User: What surface does this antibody Fv cover on its target, an outer membrane beta-barrel protein from Flavobacterium?

Target: MKKKIILSLVLLVTFNFYSQDPKATNSNKENKYSVSIHYIGNLRNNNFVSDNYNGIAGIDAKYNLYSNADLSIQAGLGLDYFKAREIGYQLDLKNSLMINPNIGIVLEVNKVFKPFFNLGYSFFTSKYNIQQSYINSFDPSDPAFITNLNTVKYNYDSVSINPGFRLFMDKSLYFQTDYKYLPVKTNFNLHLFTVGIGIQF

Starting binder: VH: EVQLVQSGAEVKKPGASVKVSCKASGYDSIPYPIHWVRQAPGQGLEWIGGIQPIKGSAFYRRKFQGRVTMTADTSTSTVYMELSSLRSEDTAVYYCARPDTLSTPAFAYWGQGTLVTVSS VL: DVQVTQSPSSLSASVGDRVTITCRSSQSVLGPYGKNLLSWYLHKPGKAPQLLIYEASTRASGVPDRFSGSGSGTDFTLTISSLQPEDFATYYCQQSLFNPYTFGQGTKVEIK

Co-folded model of the target and the binder:
């Protein structure tokens, strides 16, 4: 898995950007950090994740890497909680936490309206137990069933494409809504929507 | 909607092998086990075994142990069943099937069937 | 192997008739969590089997409510409350608690 490479590239880009212009954000030191909480919803899209998980809530943390009068560059980390639907008494589908390191651009259109676009990578793991045959639990000498059928883990990791906007009520408090598209694999995509509030400081 | 599409009919001689494919589409079927069921002419349905595509773990009816091999290619959402040392009584329509839920092996989705004919 | 025996092996009926098919398992198929792992299928020549009932009594998605299943442990019944022209087929019960999964021998429902 290329998770370490992606994280390293994000860190390198972040570090280089900051190093190239250490004085550019003096007018923006009140806005270095932001934290938001949100509702997250997922559309049913005829696939395992969209049918079997409901988005609940999440948090985002952002750090301004660079700012000027026209735009800001932010590094971010999103954490979103998904509750598994109960789909069977023999199946224990686990709730999941989606983790989303990202980088993005915020357009400083005016003091109120700030559209943004984030590109990141989402990590989502589904864990569940499958009971394929009860007789295999009665035959302990059959290693193919007993050792392989209790817990299955499958990754739905993906690039994330995340347009949205913030509406500021004052210098610190904002509403946020955004859309996150995850092209996980052929014929399987996630469509996520958020509505939330945040503060910058 | 889940669709299971199988490879075409085959004619084989006794002692040969046959490999039938089953491609899933319309839904992410990789988390689900895929089972194989056959029906010989004039006979009822017979379960052969199944495979969990993620782990590549297969489980077989004892009668077929040693002659059947099931494999999965998750990149193409395709599973395969290979039956070796064919006999005339292996002549049958072979179906792949998938449960609707992960917890209950009740086969909600079936392939169209593949006729395998074994004759000298 | 767990034997699954259907009765009758065949029957003749008219559209509108109430049809009952029984299935007996040589061992209880009551699985964990209190569910009977017994399913019913409809099979027509040249077509794949169609799931009607699972867990003894739960109708599969899209299956008309004239189909119902009942029973527990070893004895199970499929009932068609009012037979329709499309219901003339062979019906199979299947246990899926024990390896190998086993089907009944089939019940052919024919037009009278």
């Amino acid at each position: 898995m290329k998770k370490k490479i992606i994280l390293s590239l994000v860190l390198l880009v972040t570090f280089n950007f900051y190093s190239q212009d250490p004085k550019a954000t003096n007018s923006n030191k009140e806005n270095k950090y932001s934290v938001s909480i949100h509702y997250i919803g997922n559309l049913r899209n005829n696939n395992f994740v969209s049918d079997n998980y409901n988005g609940i809530a999440g948090i985002d943390a952002k750090y301004n890497l660079y700012s000027n009068a026209d735009l800001s560059i932010q590094a971010g980390l999103g954490l979103d909680y998904f509750k598994a639907r109960e789909i069977g008494y023999q199946l224990d589908l686990k709730n999941s936490l989606m983790i989303n390191p990202n980088i993005g651009i915020v357009l400083e259109v005016n003091k109120v309206f700030k559209p943004f676009f984030n590109l990141g990578y989402s990590f989502f793991t589904s864990k569940y137990n499958i009971q394929q045959s009860y007789i295999n639990s009665f035959d302990p000498s059959d290693p193919a069933f007993i050792t392989n059928l209790n817990t299955v883990k499958y990754n739905y990791d993906s690039v994330s494409i995340n347009p949205g906007f913030r509406l500021f009520m004052d210098k610190s408090l904002y509403f946020q809504t955004d859309y996150k598209y995850l092209p996980v694999k052929t014929n399987f995509n996630l469509h996520l929507f958020t509505v939330g509030i945040g503060i910058q400081f | 909607e889940v669709q299971l599409v199988q490879s075409g009919a085959e004619v084989k001689k006794p002692g040969a092998s046959v490999k039938v494919s089953c491609k899933a589409s319309g839904y992410d079927s990789i988390p689900y086990p895929i089972h194989w069921v056959r029906q010989a002419p004039g006979q009822g349905l017979e379960w052969i075994g199944g495979i969990q595509p993620i782990k590549g773990s297969a489980f077989y009816r004892r009668k077929f142990q040693g002659r059947v091999t099931m494999t999965a290619d998750t990149s193409t959402s395709t599973v395969y069943m290979e039956l070796s040392s064919l006999r005339s009584e292996d002549t049958a329509v072979y179906y792949c099937a998938r449960p609707d839920t992960l917890s209950t092996p009740a086969f909600a989705y079936w392939g169209q069937g593949t006729l395998v004919t074994v004759s000298s | 192997d767990v034997q699954v025996t259907q009765s009758p092996s065949s029957l003749s009926a008219s559209v509108g008739d109430r049809v009952t098919i029984t299935c007996r398992s040589s061992q209880s198929v009551l699985g964990p969590y209190g569910k009977n792992l017994l399913s019913w299928y409809l099979h027509k020549p040249g077509k794949a089997p169609q799931l009607l009932i699972y867990e003894a009594s739960t109708r599969a998605s899209g299956v008309p409510d004239r189909f119902s299943g009942s029973g527990s442990g070893t004895d199970f019944t499929l009932t068609i409350s009012s037979l329709q022209p499309e219901d003339f087929a062979t019906y199979y019960c299947q246990q899926s608690l024990f390896n190998p999964y086993t089907f009944g021998q089939g019940t052919k429902v024919e037009i009278k």

Reply: The modelled site spans strands, loops and short helices, mixing aromatic and aliphatic side chains with polar and charged ones. All structures and outcomes here are computed, not measured. Numbering runs sequentially along each chain, not by an antibody scheme.

User: Would heavy-chain Y27->P help or hurt the interaction?

Reply: Hurt, by prediction. This CDR-H1 replacement removes an aromatic ring and constrains the backbone, but neither version has a reliable pose, so contacts cannot explain the loss.

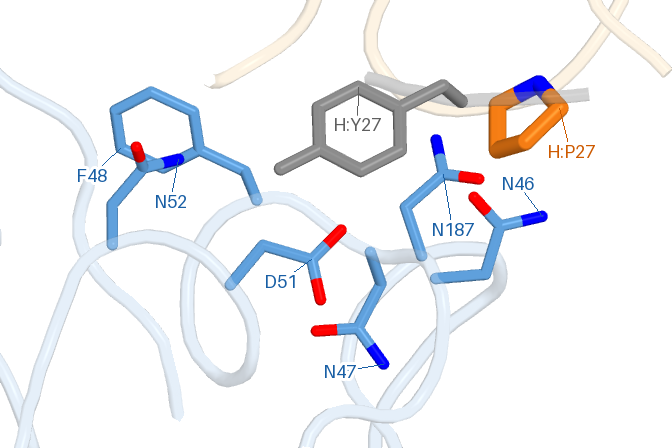
Heavy-chain Y27->P, with the old side chain gray, the new one orange, and target residues including N46, F48 and D51 blue. Dashes in these pictures mark polar contacts in a single prediction; the description keeps to bonds found in a majority of the models.

User: Following heavy-chain Y27->R, how does the candidate compare with the baseline?

Reply: It is predicted to bind worse, so the starting design remains the baseline. Arginine puts a flexible, charged group in place of the ring, and the placement is again too uncertain to interpret.

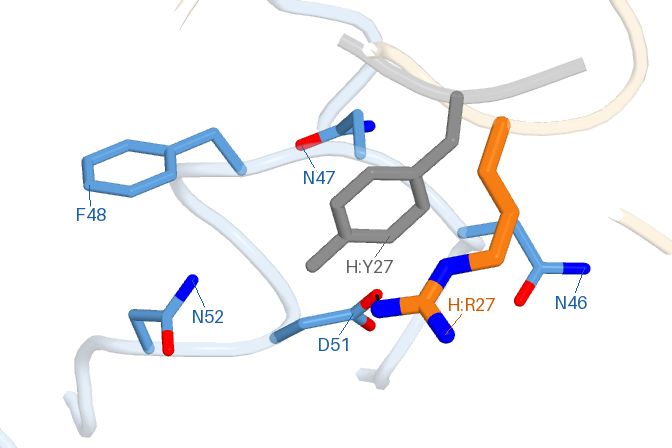
Heavy-chain Y27->R with target N46, N47, F48 and D51.

User: Would the light-chain E55->M candidate bind more weakly or more strongly?

Reply: Much more strongly, the prediction says, and it becomes the baseline. A credible pose now appears, with this CDR-L2 methionine against target G88. Removing a negative charge near the loop bearing target E86 may be what helps.

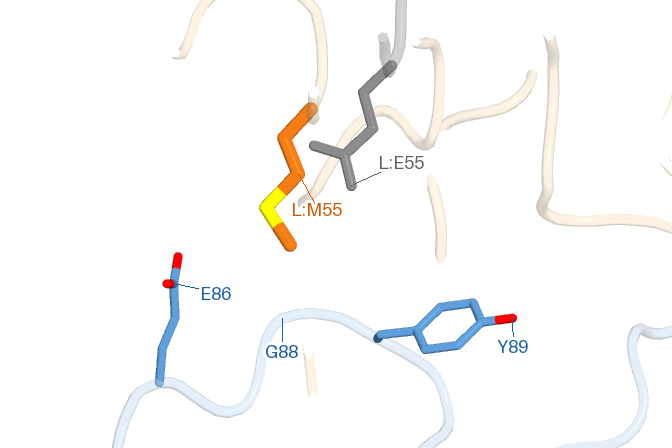
Light-chain E55->M with target E86, G88 and Y89.

User: Describe the change in predicted affinity from light-chain F98->Q.

Reply: Predicted affinity rises, and the replacement is kept. In CDR-L3, phenylalanine lies against target Y134, N136 and S137, whereas glutamine only grazes target Y89 and S133. Elsewhere, heavy-chain P33 meets target L91, heavy-chain Q52 hydrogen-bonds to target Y128, and heavy-chain F59 moves from target Q132 to Y134. Losing the ring may let the heavy chain seat better.

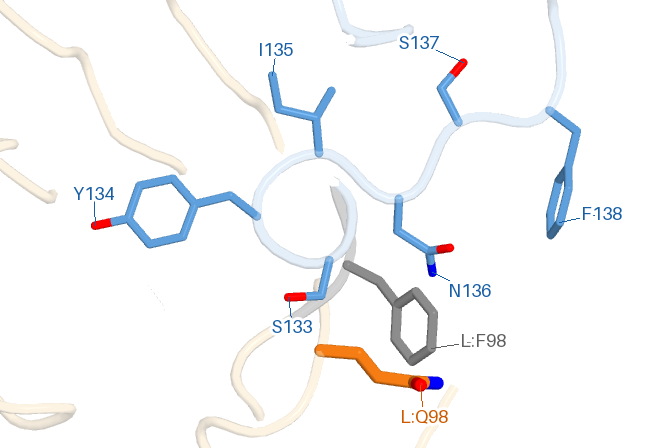
Light-chain F98->Q with target S133, Y134, N136 and S137.

User: Does heavy-chain F59->R weaken binding?

Reply: Yes, predicted binding drops sharply. This CDR-H2 phenylalanine rests on target Y134, while arginine contacts target I135 and hydrogen-bonds to N136. The binder shifts, and heavy-chain P33 and L102 lose target L91. The new contacts apparently cannot make up for the aromatic pairing.

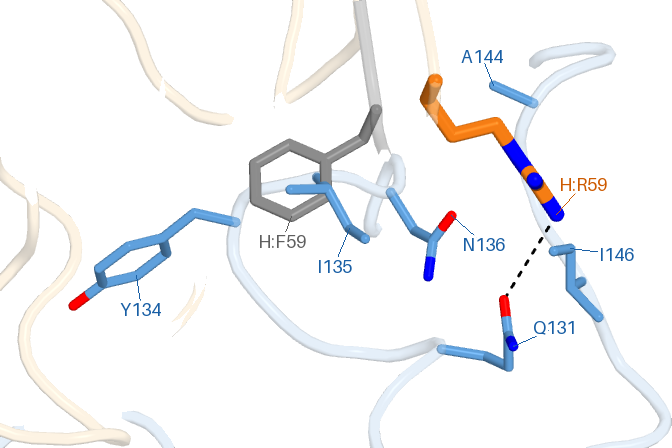
Heavy-chain F59->R with target Y134, I135 and N136.

User: Would heavy-chain F59->M help or hurt?

Reply: It is expected to hurt. Methionine trades target Y134 for I135, the pose moves, and the same contacts with target L91 disappear. The penalty is milder than with arginine, suggesting that a long nonpolar side chain partly substitutes for the ring.

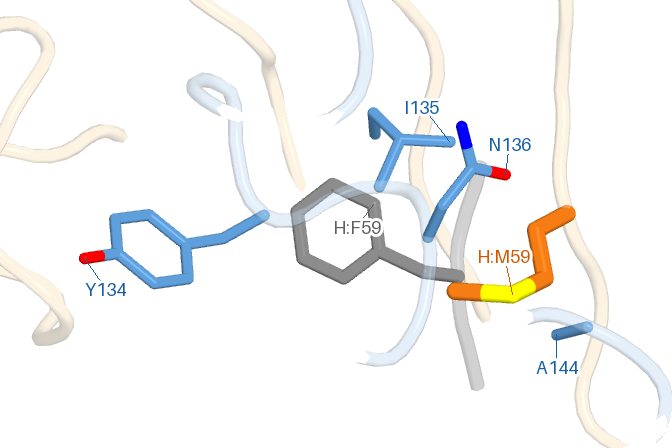
Heavy-chain F59->M with target Y134, I135 and N136.

User: Following light-chain M55->E, how does the candidate compare with the baseline?

Reply: Its modelled binding is far worse, so methionine stays. Methionine only brushes target G88 in the baseline, while glutamate touches and hydrogen-bonds to target Y89. However, the binder is repositioned and heavy-chain D100 loses its salt bridge to target R44. Methionine's value may lie mostly in being uncharged.

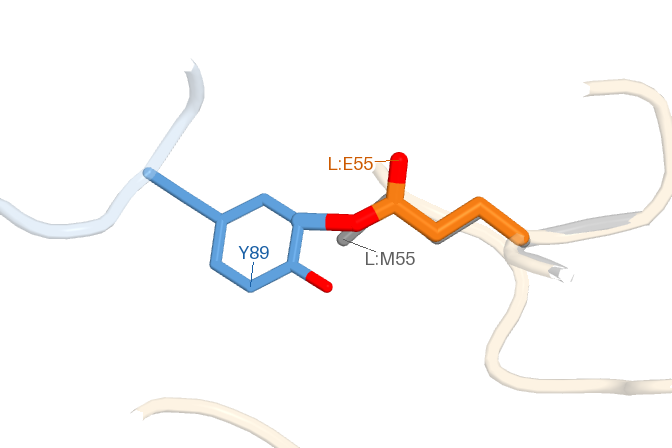
Light-chain M55->E with target Y89, the old binder overlaid on the new pose.

User: Would the heavy-chain L102->R candidate bind more weakly or more strongly?

Reply: Far more weakly, by prediction. This CDR-H3 leucine nestles among target F48, N52, L91, L93 and Y128, and its backbone hydrogen-bonds to that asparagine. With arginine no dependable pose remains, probably because this largely hydrophobic pocket accommodates a long, charged side chain poorly.

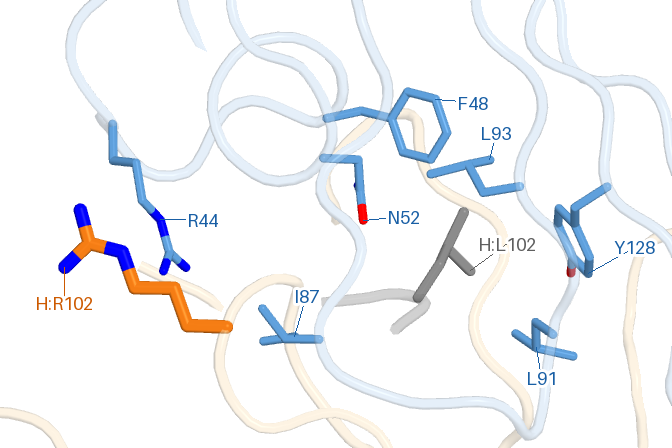
Heavy-chain L102->R overlaid on the earlier pose, with target F48, N52, L91, L93 and Y128.

User: Describe the change in predicted affinity from heavy-chain F59->V.

Reply: Predicted affinity falls steeply. Valine gives up target Y134 and scarcely reaches I135 and N136. The pose changes, breaking the hydrogen bond from the light-chain S96 backbone to target Q90. Hydrophobicity alone seems insufficient here without reach and a broad face.

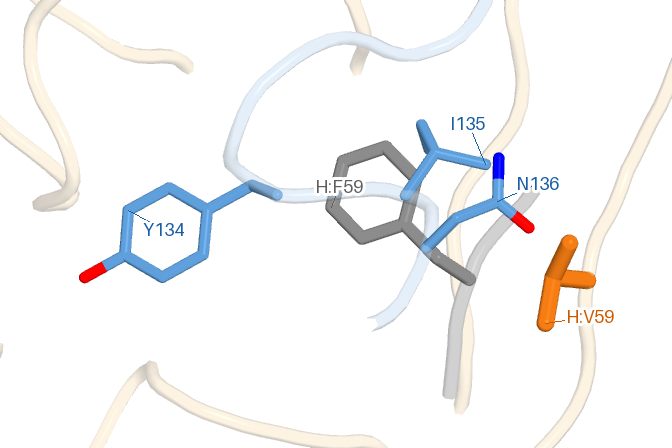
Heavy-chain F59->V with target Y134, I135 and N136.

User: Does heavy-chain Y32->L weaken binding?

Reply: Yes, the computed loss is large. The CDR-H1 tyrosine presses against target F48 and hydrogen-bonds to target N52, while the leucine candidate cannot be placed reliably. Ring and hydroxyl vanish together, so either or both may matter.

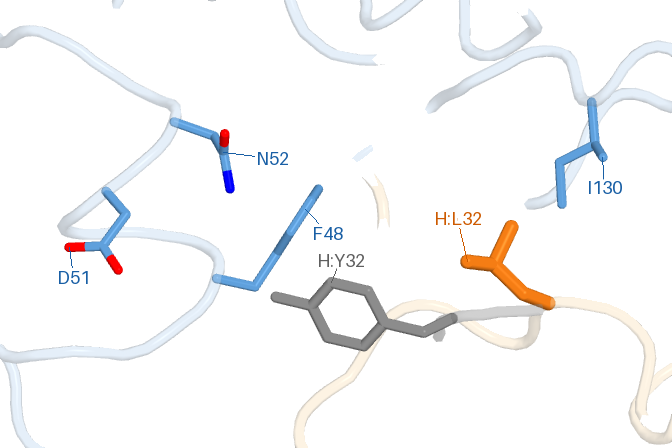
Heavy-chain Y32->L with target F48, D51 and N52.

User: Would heavy-chain S103->I help or hurt?

Reply: It is predicted to hurt badly. This CDR-H3 serine shares a backbone-to-backbone hydrogen bond with target G88. Isoleucine instead meets target Q90, D92 and F138, with its backbone bonding to target Y134, in an altered pose where heavy-chain D28 and P31 lose contacts with target Y154. The branched bulk may not fit the original loop arrangement.

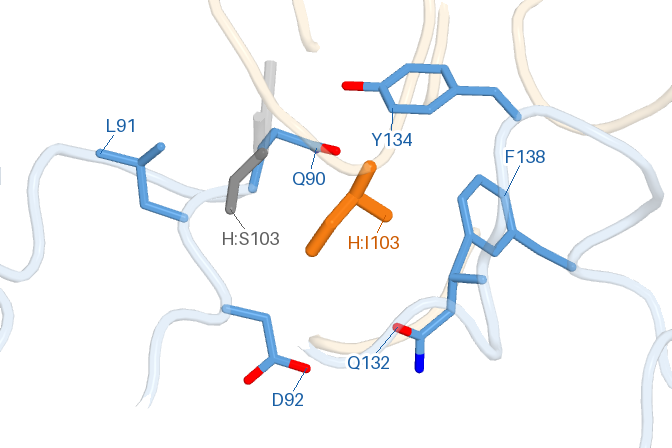
Heavy-chain S103->I with target Q90, D92, Y134 and F138, the old binder overlaid on the new pose.

User: Following heavy-chain S57->L, how does the candidate compare with the baseline?

Reply: It is predicted to bind far better and becomes the baseline. The CDR-H2 serine hardly reaches target I130 and N150, whereas leucine settles against target I135, I146 and N150, plausibly filling a hydrophobic gap. Heavy-chain Q65 also gains target A144, and the light-chain L97 backbone hydrogen-bonds to target Q90.

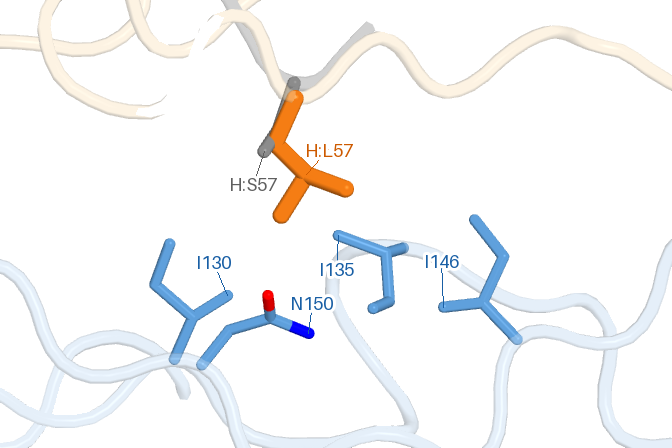
Heavy-chain S57->L with target I130, I135, I146 and N150.

User: Would the light-chain Y54->W candidate bind more weakly or more strongly?

Reply: Probably neither: predicted binding is roughly equal, and tyrosine stays. This framework residue only skims target E86, and tryptophan finds no consistent partner. Contacts gained and lost elsewhere may offset each other.

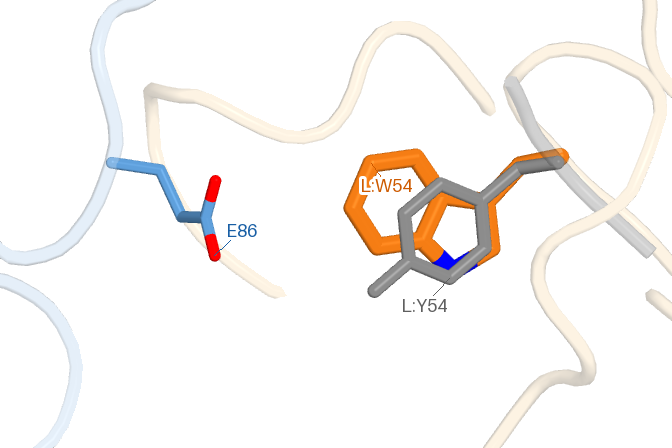
Light-chain Y54->W with target E86.

User: Describe the change in predicted affinity from heavy-chain Q52->W.

Reply: Predicted affinity falls, so glutamine stays. In CDR-H2 it hydrogen-bonds to target Y128 and contacts I130 and V152. Tryptophan spreads over target L91, Y128, I130 and Y134 without that bond, and heavy-chain Y27 loses target N46 and N47. The added bulk may cost more in polar contacts than it returns in packing.

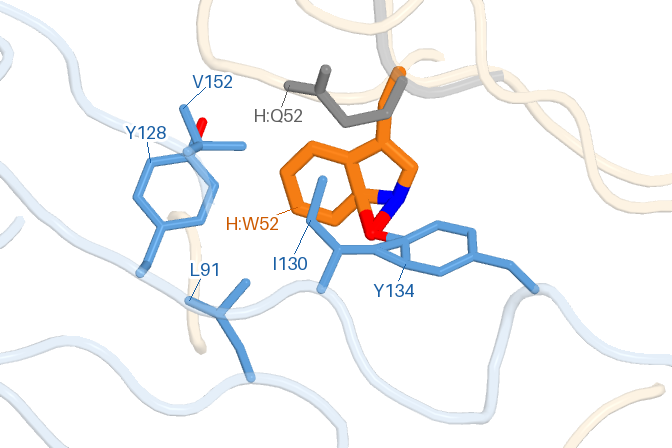
Heavy-chain Q52->W with target L91, Y128, I130, Y134 and V152.

User: Which design comes out best, and what does this target want from a binder?

Reply: The best carries light-chain E55->M, light-chain F98->Q and heavy-chain S57->L. It has a confidently modelled interface and far better predicted binding than the start.

Its sequence is: VH: EVQLVQSGAEVKKPGASVKVSCKASGYDSIPYPIHWVRQAPGQGLEWIGGIQPIKGLAFYRRKFQGRVTMTADTSTSTVYMELSSLRSEDTAVYYCARPDTLSTPAFAYWGQGTLVTVSS VL: DVQVTQSPSSLSASVGDRVTITCRSSQSVLGPYGKNLLSWYLHKPGKAPQLLIYMASTRASGVPDRFSGSGSGTDFTLTISSLQPEDFATYYCQQSLQNPYTFGQGTKVEIK

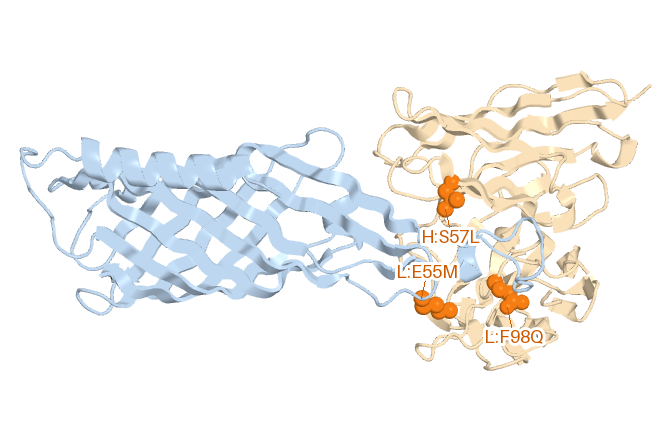
The whole final complex, with the target pale blue, the binder pale orange and side chains that differ from the start as orange spheres.

The predictions favor hydrophobic contacts matched in shape: heavy-chain L102 beside target F48 and Y128, and heavy-chain L57 against target I135 and I146. They favor aromatic rings at heavy-chain Y32, facing target F48, and heavy-chain F59, facing target Y134. Tyrosine is also preferred at heavy-chain 27, where it lies along target N46, N47, F48 and D51.

Around these, they favor a hydrogen-bonding glutamine at heavy-chain 52, a small serine at heavy-chain 103, uncharged methionine at light-chain 55 and glutamine over phenylalanine at light-chain 98. Salt bridges from heavy-chain D100 and R62 to target R44 and D142, respectively, and light-chain packing around target Y89 also appear, though no candidate isolates their value.

They disfavor arginine at the hydrophobic contacts, glutamate near the target's E86 loop, and extra bulk at heavy-chain 52 or 103, even when the larger residue makes new contacts of its own.